# Designing a nanobody against a Piscirickettsia DUF2190 family protein

The target is a DUF2190 family protein from Piscirickettsia: MILIPNGYLIPALPQPSPNLFGIAAADLSGSQNAAVSITKDGFTVTAAGKACDGILQNTPKKSEDCEIICSGAVKATAAGAITAGDYVKVASNGQLIQAAAGDTATGAALETAKAAGDLIGIHLIPNGYLILAAPSK

The starting nanobody, numbered sequentially rather than by an antibody scheme: EVKLVESGGGLVQPGGSLRLSCAASGSISILNYMGWYRQTPGKQRDLVADILKNGLAIYGDSVKGRFTISRDNTKNTVYLQMNSLKPEDTAVYYCYGADSGAREYWGQGTQVTVSS

Backbone model:
């Protein structure tokens, strides 16, 4: 719980932005800033096109503790070019790529990625949501 | 500084409709991303709907088919048309937005109450 002078409940976002905690189900030392999902054995890299539970912040080996951000703005690794303001989906290796209508969104890009490997800010949308074209009114 | 100002909340009977609006005041540029979240007491905040500048949108499963999000980019304003309202839709609805500098903005929230 962050005290009021530290910003808790001053914004209109009363939901906390907690880290998820748990162990790595596999060697994730190469998966920093990648999308991860919880399994019965711990966290693993999120499969392409699937919803994630959050973005891995550290470099755990198998059975080590994970630090995962599960809501709000977070830096994530791009799998290729992404335009700021577009939805993103999980690509290979838990990296994010530009999404389109019909894809499952895992977030929205806050920054442009020019190439694979770029570290960009995203607004994280866990649980995955189908992207639709907006109807007229 | 950018501020999000919600309006349109209120009390409505089940089966009724409301239209929420959220304008971004003080913004020099169009926000890349705008949307609505809602929260009921004792529960976590849920995504209701989000929409991009290009009109692509997502909806929470419980509102899909009943709610419609739209935006007017010339006014930096997002709208939520809520039809076929149910008591379960009772919540504080928060406007959300983000700009190209990775800055996030939240509104103060507006109460929607659906009561028979």
């Amino acid at each position: 719980m962050i005290l009021i002078p530290n910003g808790y409940l001053i914004p209109a976002l009363p939901q906390p932005s907690p880290n998820l905690f748990g162990i790595a189900a596999a060697d994730l030392s190469g998966s920093q800033n990648a999308a991860v999902s919880i399994t019965k054995d711990g966290f693993t890299v999120t499969a392409a096109g699937k919803a994630c539970d959050g973005i891995l912040q550290n470099t755990p080996k198998k059975s080590e503790d994970c630090e995962i951000i599960c809501s709000g703005a977070v830096k994530a690794t791009a799998a290729g070019a992404i335009t700021a303001g577009d939805y993103v989906k999980v690509a290979s290796n838990g990296q994010l790529i530009q999404a389109a209508a019909g894809d499952t969104a895992t977030g929205a890009a806050l920054e442009t990625a020019k190439a694979a490997g770029d570290l960009i800010g995203i607004h994280l949308i866990p649980n995955g949501y189908l992207i639709l074209a907006a109807p007229s009114k | 500084e950018v501020k999000l100002v919600e309006s349109g909340g209120g009390l409505v009977q089940p089966g009724g409709s409301l239209r929420l609006s959220c304008a971004a005041s003080g913004s020099i540029s169009i926000l890349n991303y705008m949307g609505w979240y809602r929260q009921t007491p004792g529960k976590q905040r849920d995504l209701v709907a989000d929409i991009l500048k290009n009109g692509l949108a997502i909806y929470g499963d419980s509102v899909k088919g009943r709610f419609t999000i739209s935006r007017d980019n010339t006014k930096n304003t997002v709208y939520l048309q809520m039809n076929s309202l149910k008591p379960e839709d009772t919540a504080v609805y928060y406007c959300y937005g983000a700009d190209s500098g990775a800055r996030e903005y939240w509104g103060q929230g507006t109460q929607v109450t659906v009561s028979s």

All structures and binding outcomes here are computed predictions, and none has been tested by experiment.

## 1. Mutant N32L, L56Y, I58E

The predicted effect of N32L, L56Y and I58E on binding is negative. In the starting nanobody, Asn32 of CDR1 rests on target Gly85. In CDR2, Leu56 meets target Tyr87, Ala101 and Ile131, while Ile58 lies against target Tyr87, Ile125, Tyr129 and Ile131.

The mutant cannot be placed reliably on the target. A carboxylate in that hydrophobic cluster is plausibly costly, but the three replacements cannot be judged separately. The starting sequence remains the working design.

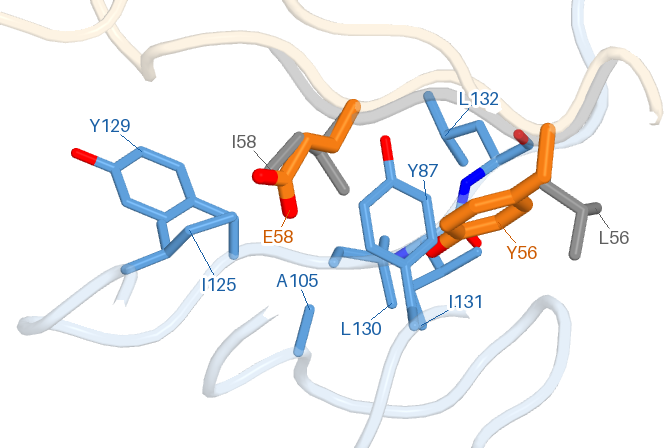
L56Y and I58E, laid onto the earlier pose near target Tyr87, Ile125, Tyr129 and Ile131, with old side chains gray, new ones orange and target residues blue. These views use one predicted model apiece and draw its polar contacts as dashes; only those that persist from model to model count as bonds in the text.

## 2. Mutant E104D

Following E104D, predicted binding is reduced. Glu104 in CDR3 hydrogen-bonds to target His123, whereas the mutant has no dependable bound structure. Aspartate keeps the charge but is one methylene shorter, suggesting that reach matters. Glu104 stays.

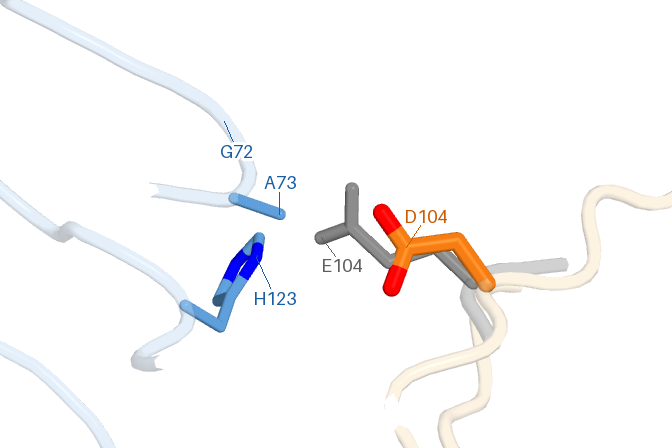
E104D beside target Gly72, Ala73 and His123.

## 3. Mutant I58L, A98H, E104G

The mutant combining I58L, A98H and E104G is predicted to be affinity-lowering. It reshapes binder Ile58 in the hydrophobic cluster, enlarges CDR3's Ala98, which only grazes target Leu110, and removes the glutamate that bonds to target His123. Its position on the target is uncertain, and any of the three could be responsible. None is kept.

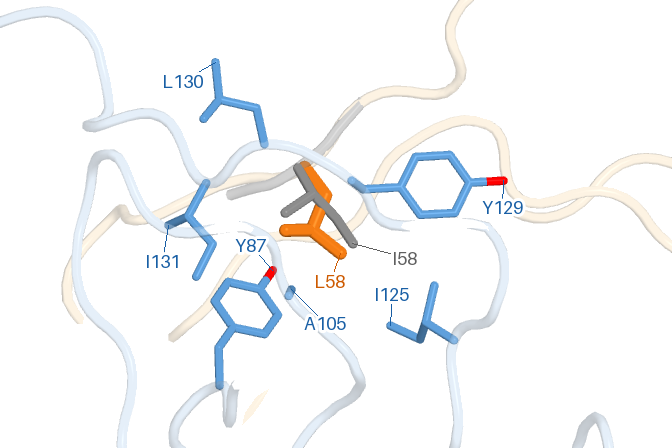
I58L among target Tyr87, Ile125, Tyr129 and Ile131.

## 4. Mutant Y59M

The computed effect of Y59M on binding is strongly positive. Both side chains at this CDR2 position contact target Leu132, but the nanobody shifts, bringing its framework Asp61 against target Tyr129. Flexible methionine may allow a fit that the rigid ring hinders. Met59 enters the working design.

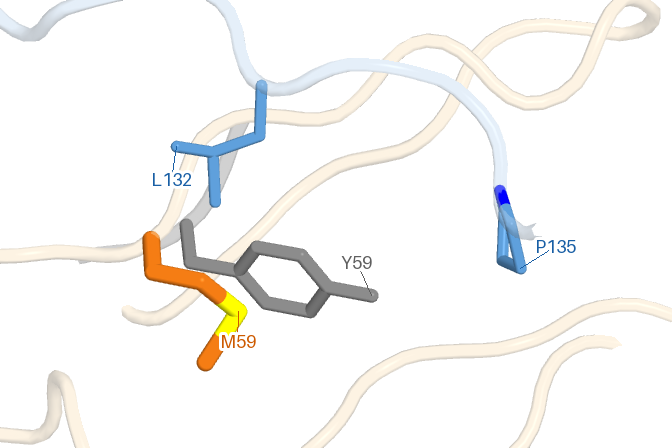
Y59M near target Leu132 and Pro135.

## 5. Mutant N54S, L56K, A57T

Following N54S, L56K and A57T, all in CDR2, modelled binding is enhanced. Lys56 gives up leucine's contacts with target Ala101 and Ala133, keeps those with Tyr87 and Ile131, and adds a salt bridge to target Asp86. Lysine suits such a spot, having a hydrocarbon stem and a charged tip.

Binder position 54 stays at the fringe, and Thr57 preserves a main-chain hydrogen bond with target Leu132. The salt bridge is an attractive explanation, though this mutant does not isolate it. All three replacements are carried forward.

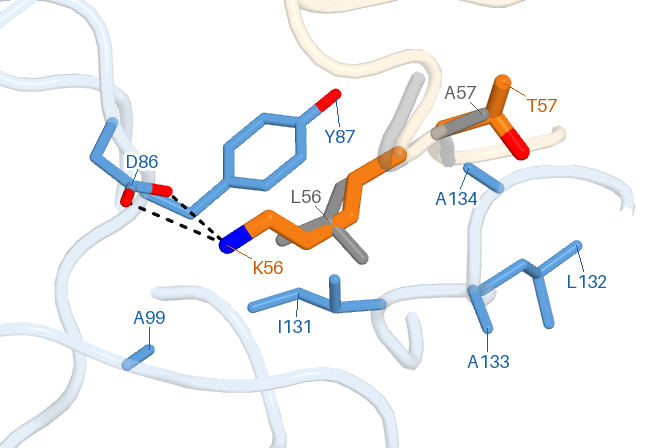
L56K and A57T with target Asp86, Tyr87, Ile131 and Leu132.

## 6. Mutant L52F

Mutant L52F is predicted to be strongly affinity-lowering. Leu52 in CDR2 sits against target Asp86 and Tyr87, and with phenylalanine no convincing complex emerges. The larger ring probably lacks room, and Leu52 is retained.

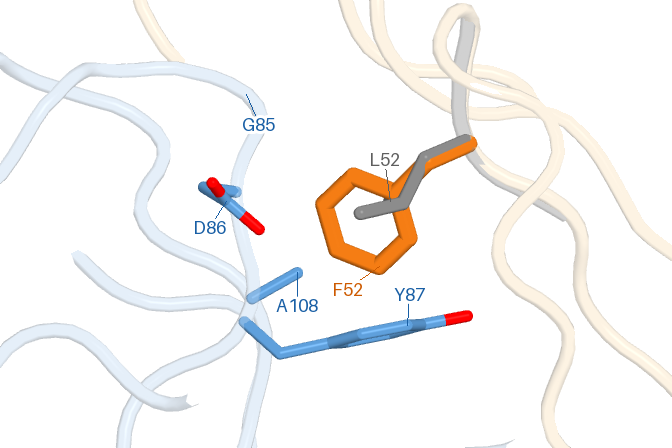
L52F, laid onto the earlier pose beside target Gly85, Asp86, Tyr87 and Ala108.

## 7. Mutant K56N

The expected effect of K56N on binding is strongly negative. Asparagine still touches target Tyr87 but loses the salt bridge to Asp86 and the packing against Ile131. Binder Asp61 also leaves target Tyr129. A short, neutral side chain apparently cannot cover lysine's roles, and Lys56 stays.

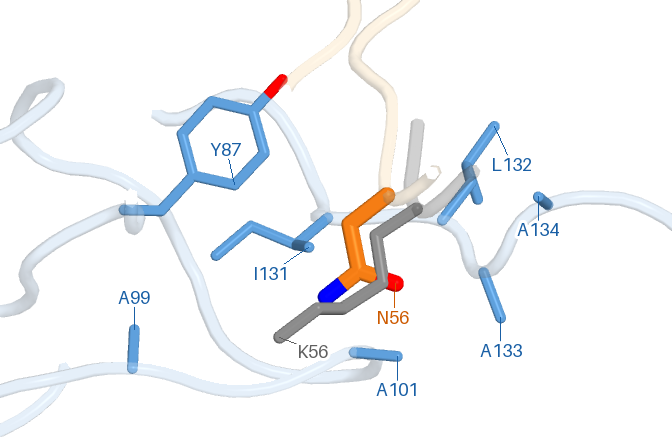
K56N near target Tyr87, Ala99 and Ile131.

## 8. Mutant I58S

Following I58S, predicted binding is greatly reduced. Binder Ile58 makes a backbone hydrogen bond to target Tyr87 and nestles among Tyr87, Ile125, Tyr129 and Ile131. The serine mutant has no trustworthy placement. This single replacement suggests that the cluster needs a sizeable nonpolar partner, and the working design keeps isoleucine.

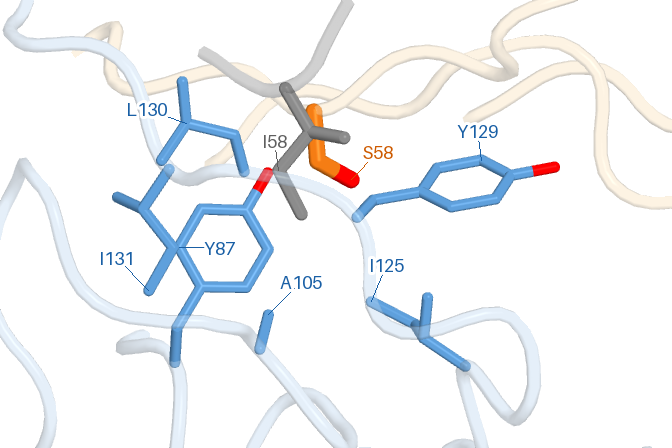
I58S among target Tyr87, Ile125, Tyr129 and Ile131.

## 9. Mutant K56R

Mutant K56R is computed to be strongly affinity-lowering. Arginine retains the salt bridge to target Asp86 and the packing against Tyr87 and Ile131. It also touches target Ala133 and hydrogen-bonds to the backbone of Ala99, while binder Ala102 reaches target Glu111. These added contacts do not explain the decline. Lys56 remains.

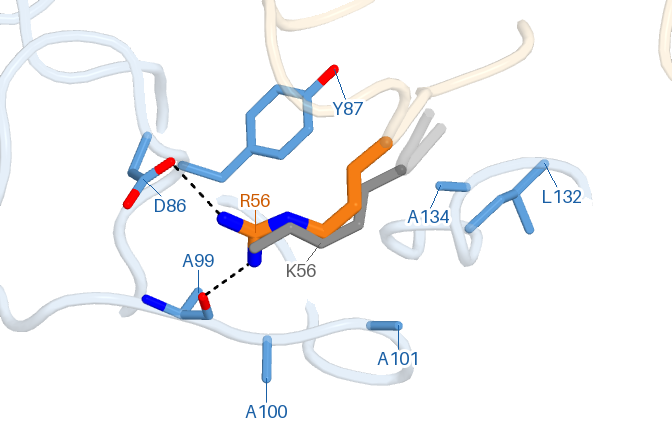
K56R with target Asp86, Tyr87 and Ala99.

## 10. Mutant Y33I

The modelled effect of Y33I on binding is positive. Tyr33 in CDR1 contacts target Ala108 and His123, whereas isoleucine contacts only Ala108. The nanobody shifts, its Met59 draws away from target Leu132, and its Asp50 loses a hydrogen bond to target Tyr87, although a backbone bond links that pair afterward.

Lost contacts do not account for a gain, but a compact aliphatic side chain may simply fit better here. Ile33 joins the working design.

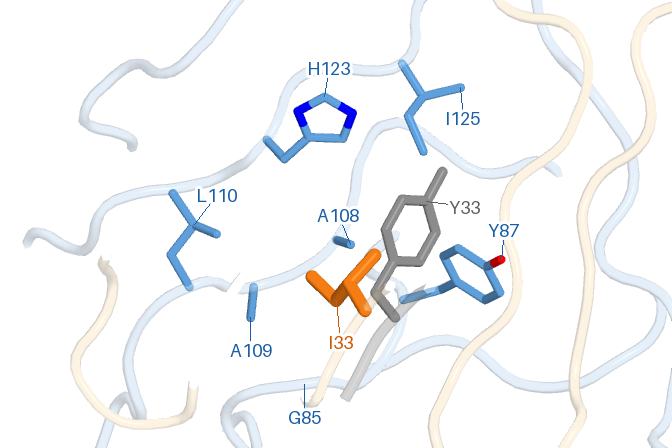
Y33I near target Ala108, Leu110 and His123.

## 11. Mutant G55M

Following G55M, predicted binding is essentially unaltered. Gly55 in CDR2 only brushes target Ala133, Ala134 and Pro135. Methionine settles against Ala134, while binder Ile58 loses a contact with target Ala105. The changes may offset each other, and Gly55 is kept.

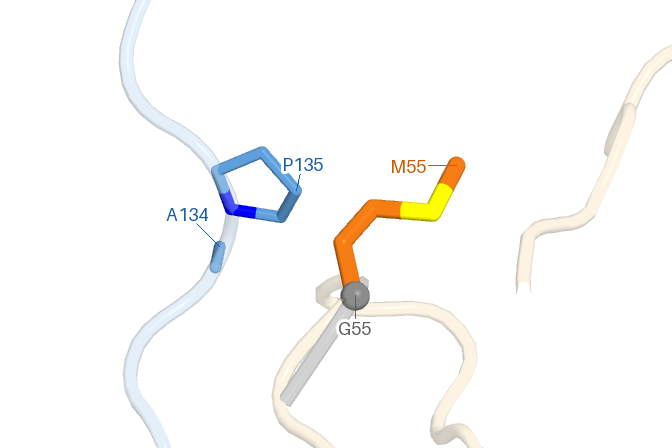
G55M beside target Ala134 and Pro135.

## 12. Mutant K56R with Ile33 present

Mutant K56R, now made alongside Ile33, is again predicted to be strongly affinity-lowering. Arginine bonds to target Asp86 and the Ala99 backbone, but this time leaves Tyr87 and Ile131. Binder Met59 regains target Leu132, and binder Asp61 loses target Tyr129.

Lost packing cannot be the whole reason, since arginine also fares badly in mutant 9 with that packing intact. Its broad guanidinium group may fit less comfortably than lysine's tip. Lys56 stays.

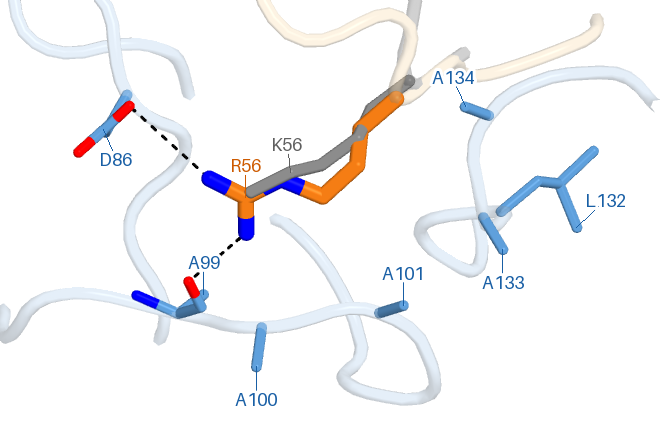
K56R near target Asp86, Ala99 and Ala133.

## 13. Mutant A102V

The predicted effect of A102V on binding is negative. Valine at this CDR3 position keeps alanine's contact with target Leu110 and adds Glu111. Binder Met59 regains target Leu132, but binder Glu104 no longer lies against Leu110. The branched side chain may crowd its neighbor, and Ala102 is retained.

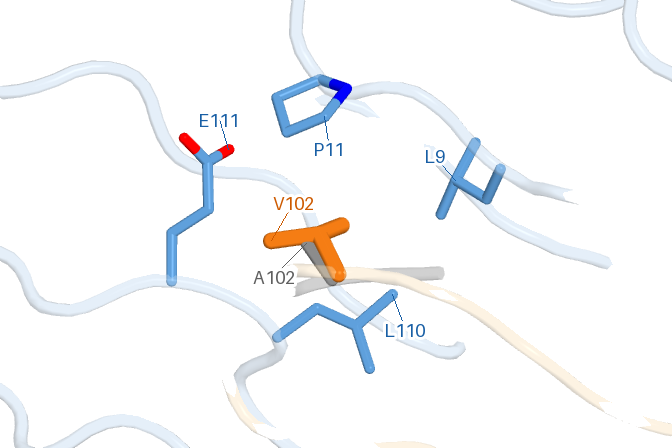
A102V beside target Leu110 and Glu111.

## 14. Mutant D50F, M59L, Y96N

Following D50F, M59L and Y96N, computed binding is reduced. The nanobody sits differently on the target. In CDR2, Phe50 meets target His123 in place of Asp50's backbone hydrogen bond to Tyr87, and position 59 remains marginal.

In CDR3, Tyr96 both packs against and hydrogen-bonds to target His123, which Asn96 scarcely reaches. That loss may contribute, but it is not isolated. The working design is unchanged.

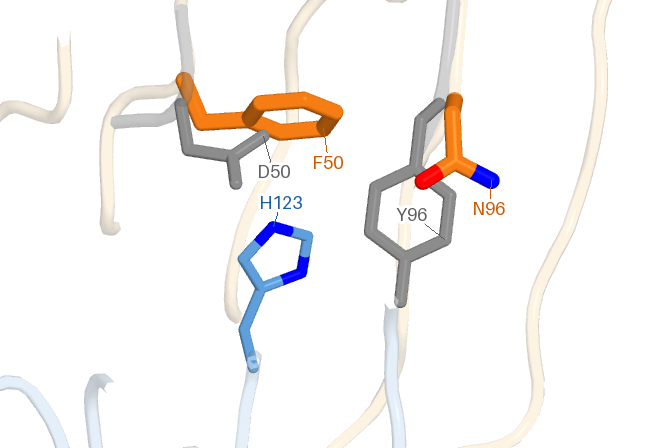
D50F and Y96N around target His123, with the old binder laid onto the new pose.

## 15. Mutant I51V, T57I, Y96L

The mutant carrying I51V, T57I and Y96L is predicted to be strongly affinity-lowering. In CDR2, position 51 hardly meets target Tyr87 with either residue, and Ile57 adds packing to its main-chain bond with target Leu132. Binder Leu96 touches target His123 but cannot supply tyrosine's hydrogen bond.

Binder Glu104 gains packing against His123, while binder Asp50, Ile58 and Asp61 lose their respective contacts with target Tyr87, Ala105 and Tyr129. The missing hydroxyl and this wider loosening may both matter. None of the replacements is adopted.

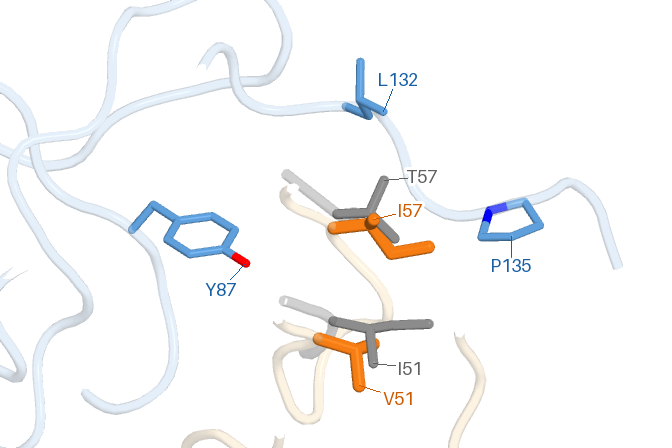
T57I and I51V with target Tyr87, Leu132 and Pro135.

## What this target wants from a binder

The best design carries Y33I, N54S, L56K, A57T and Y59M, and is predicted to bind far better than the start, with a confidently modelled interface: EVKLVESGGGLVQPGGSLRLSCAASGSISILNIMGWYRQTPGKQRDLVADILKSGKTIMGDSVKGRFTISRDNTKNTVYLQMNSLKPEDTAVYYCYGADSGAREYWGQGTQVTVSS

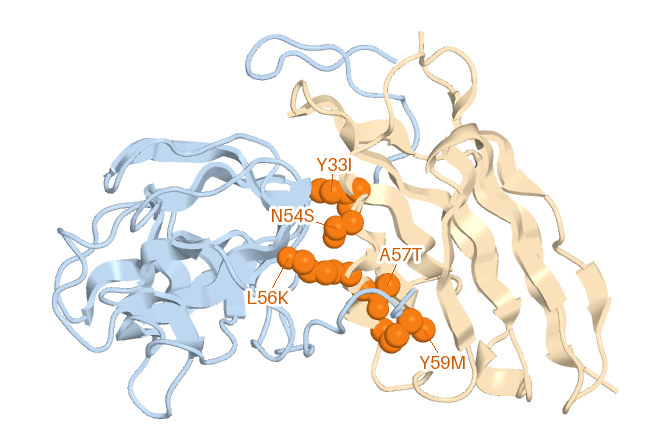
The final complex, with the target pale blue, the binder pale orange and side chains that differ from the start as orange spheres.

The predictions favor a CDR2 fitted around target Tyr87. Binder Ile58 supplies hydrophobic bulk against target Tyr87, Ile125, Tyr129 and Ile131, with the aliphatic Leu52 of the binder also on Tyr87. Binder Lys56 combines packing with a salt bridge to target Asp86, and the backbone of binder position 57 pairs with target Leu132.

A second center is target His123, which hydrogen-bonds with binder Tyr37, Tyr96 and Glu104 and appears to need polar partners of sufficient reach. The predictions also prefer isoleucine at binder position 33 and methionine at 59 over tyrosine.

Within the binder, they argue against phenylalanine at 52, a small polar residue at 58, asparagine or arginine at 56, valine at 102 and a shorter acid at 104. Replacing Tyr96 also looks unfavorable, though it is tested only in combination. Neither a conservative replacement nor an extra contact guarantees better predicted binding.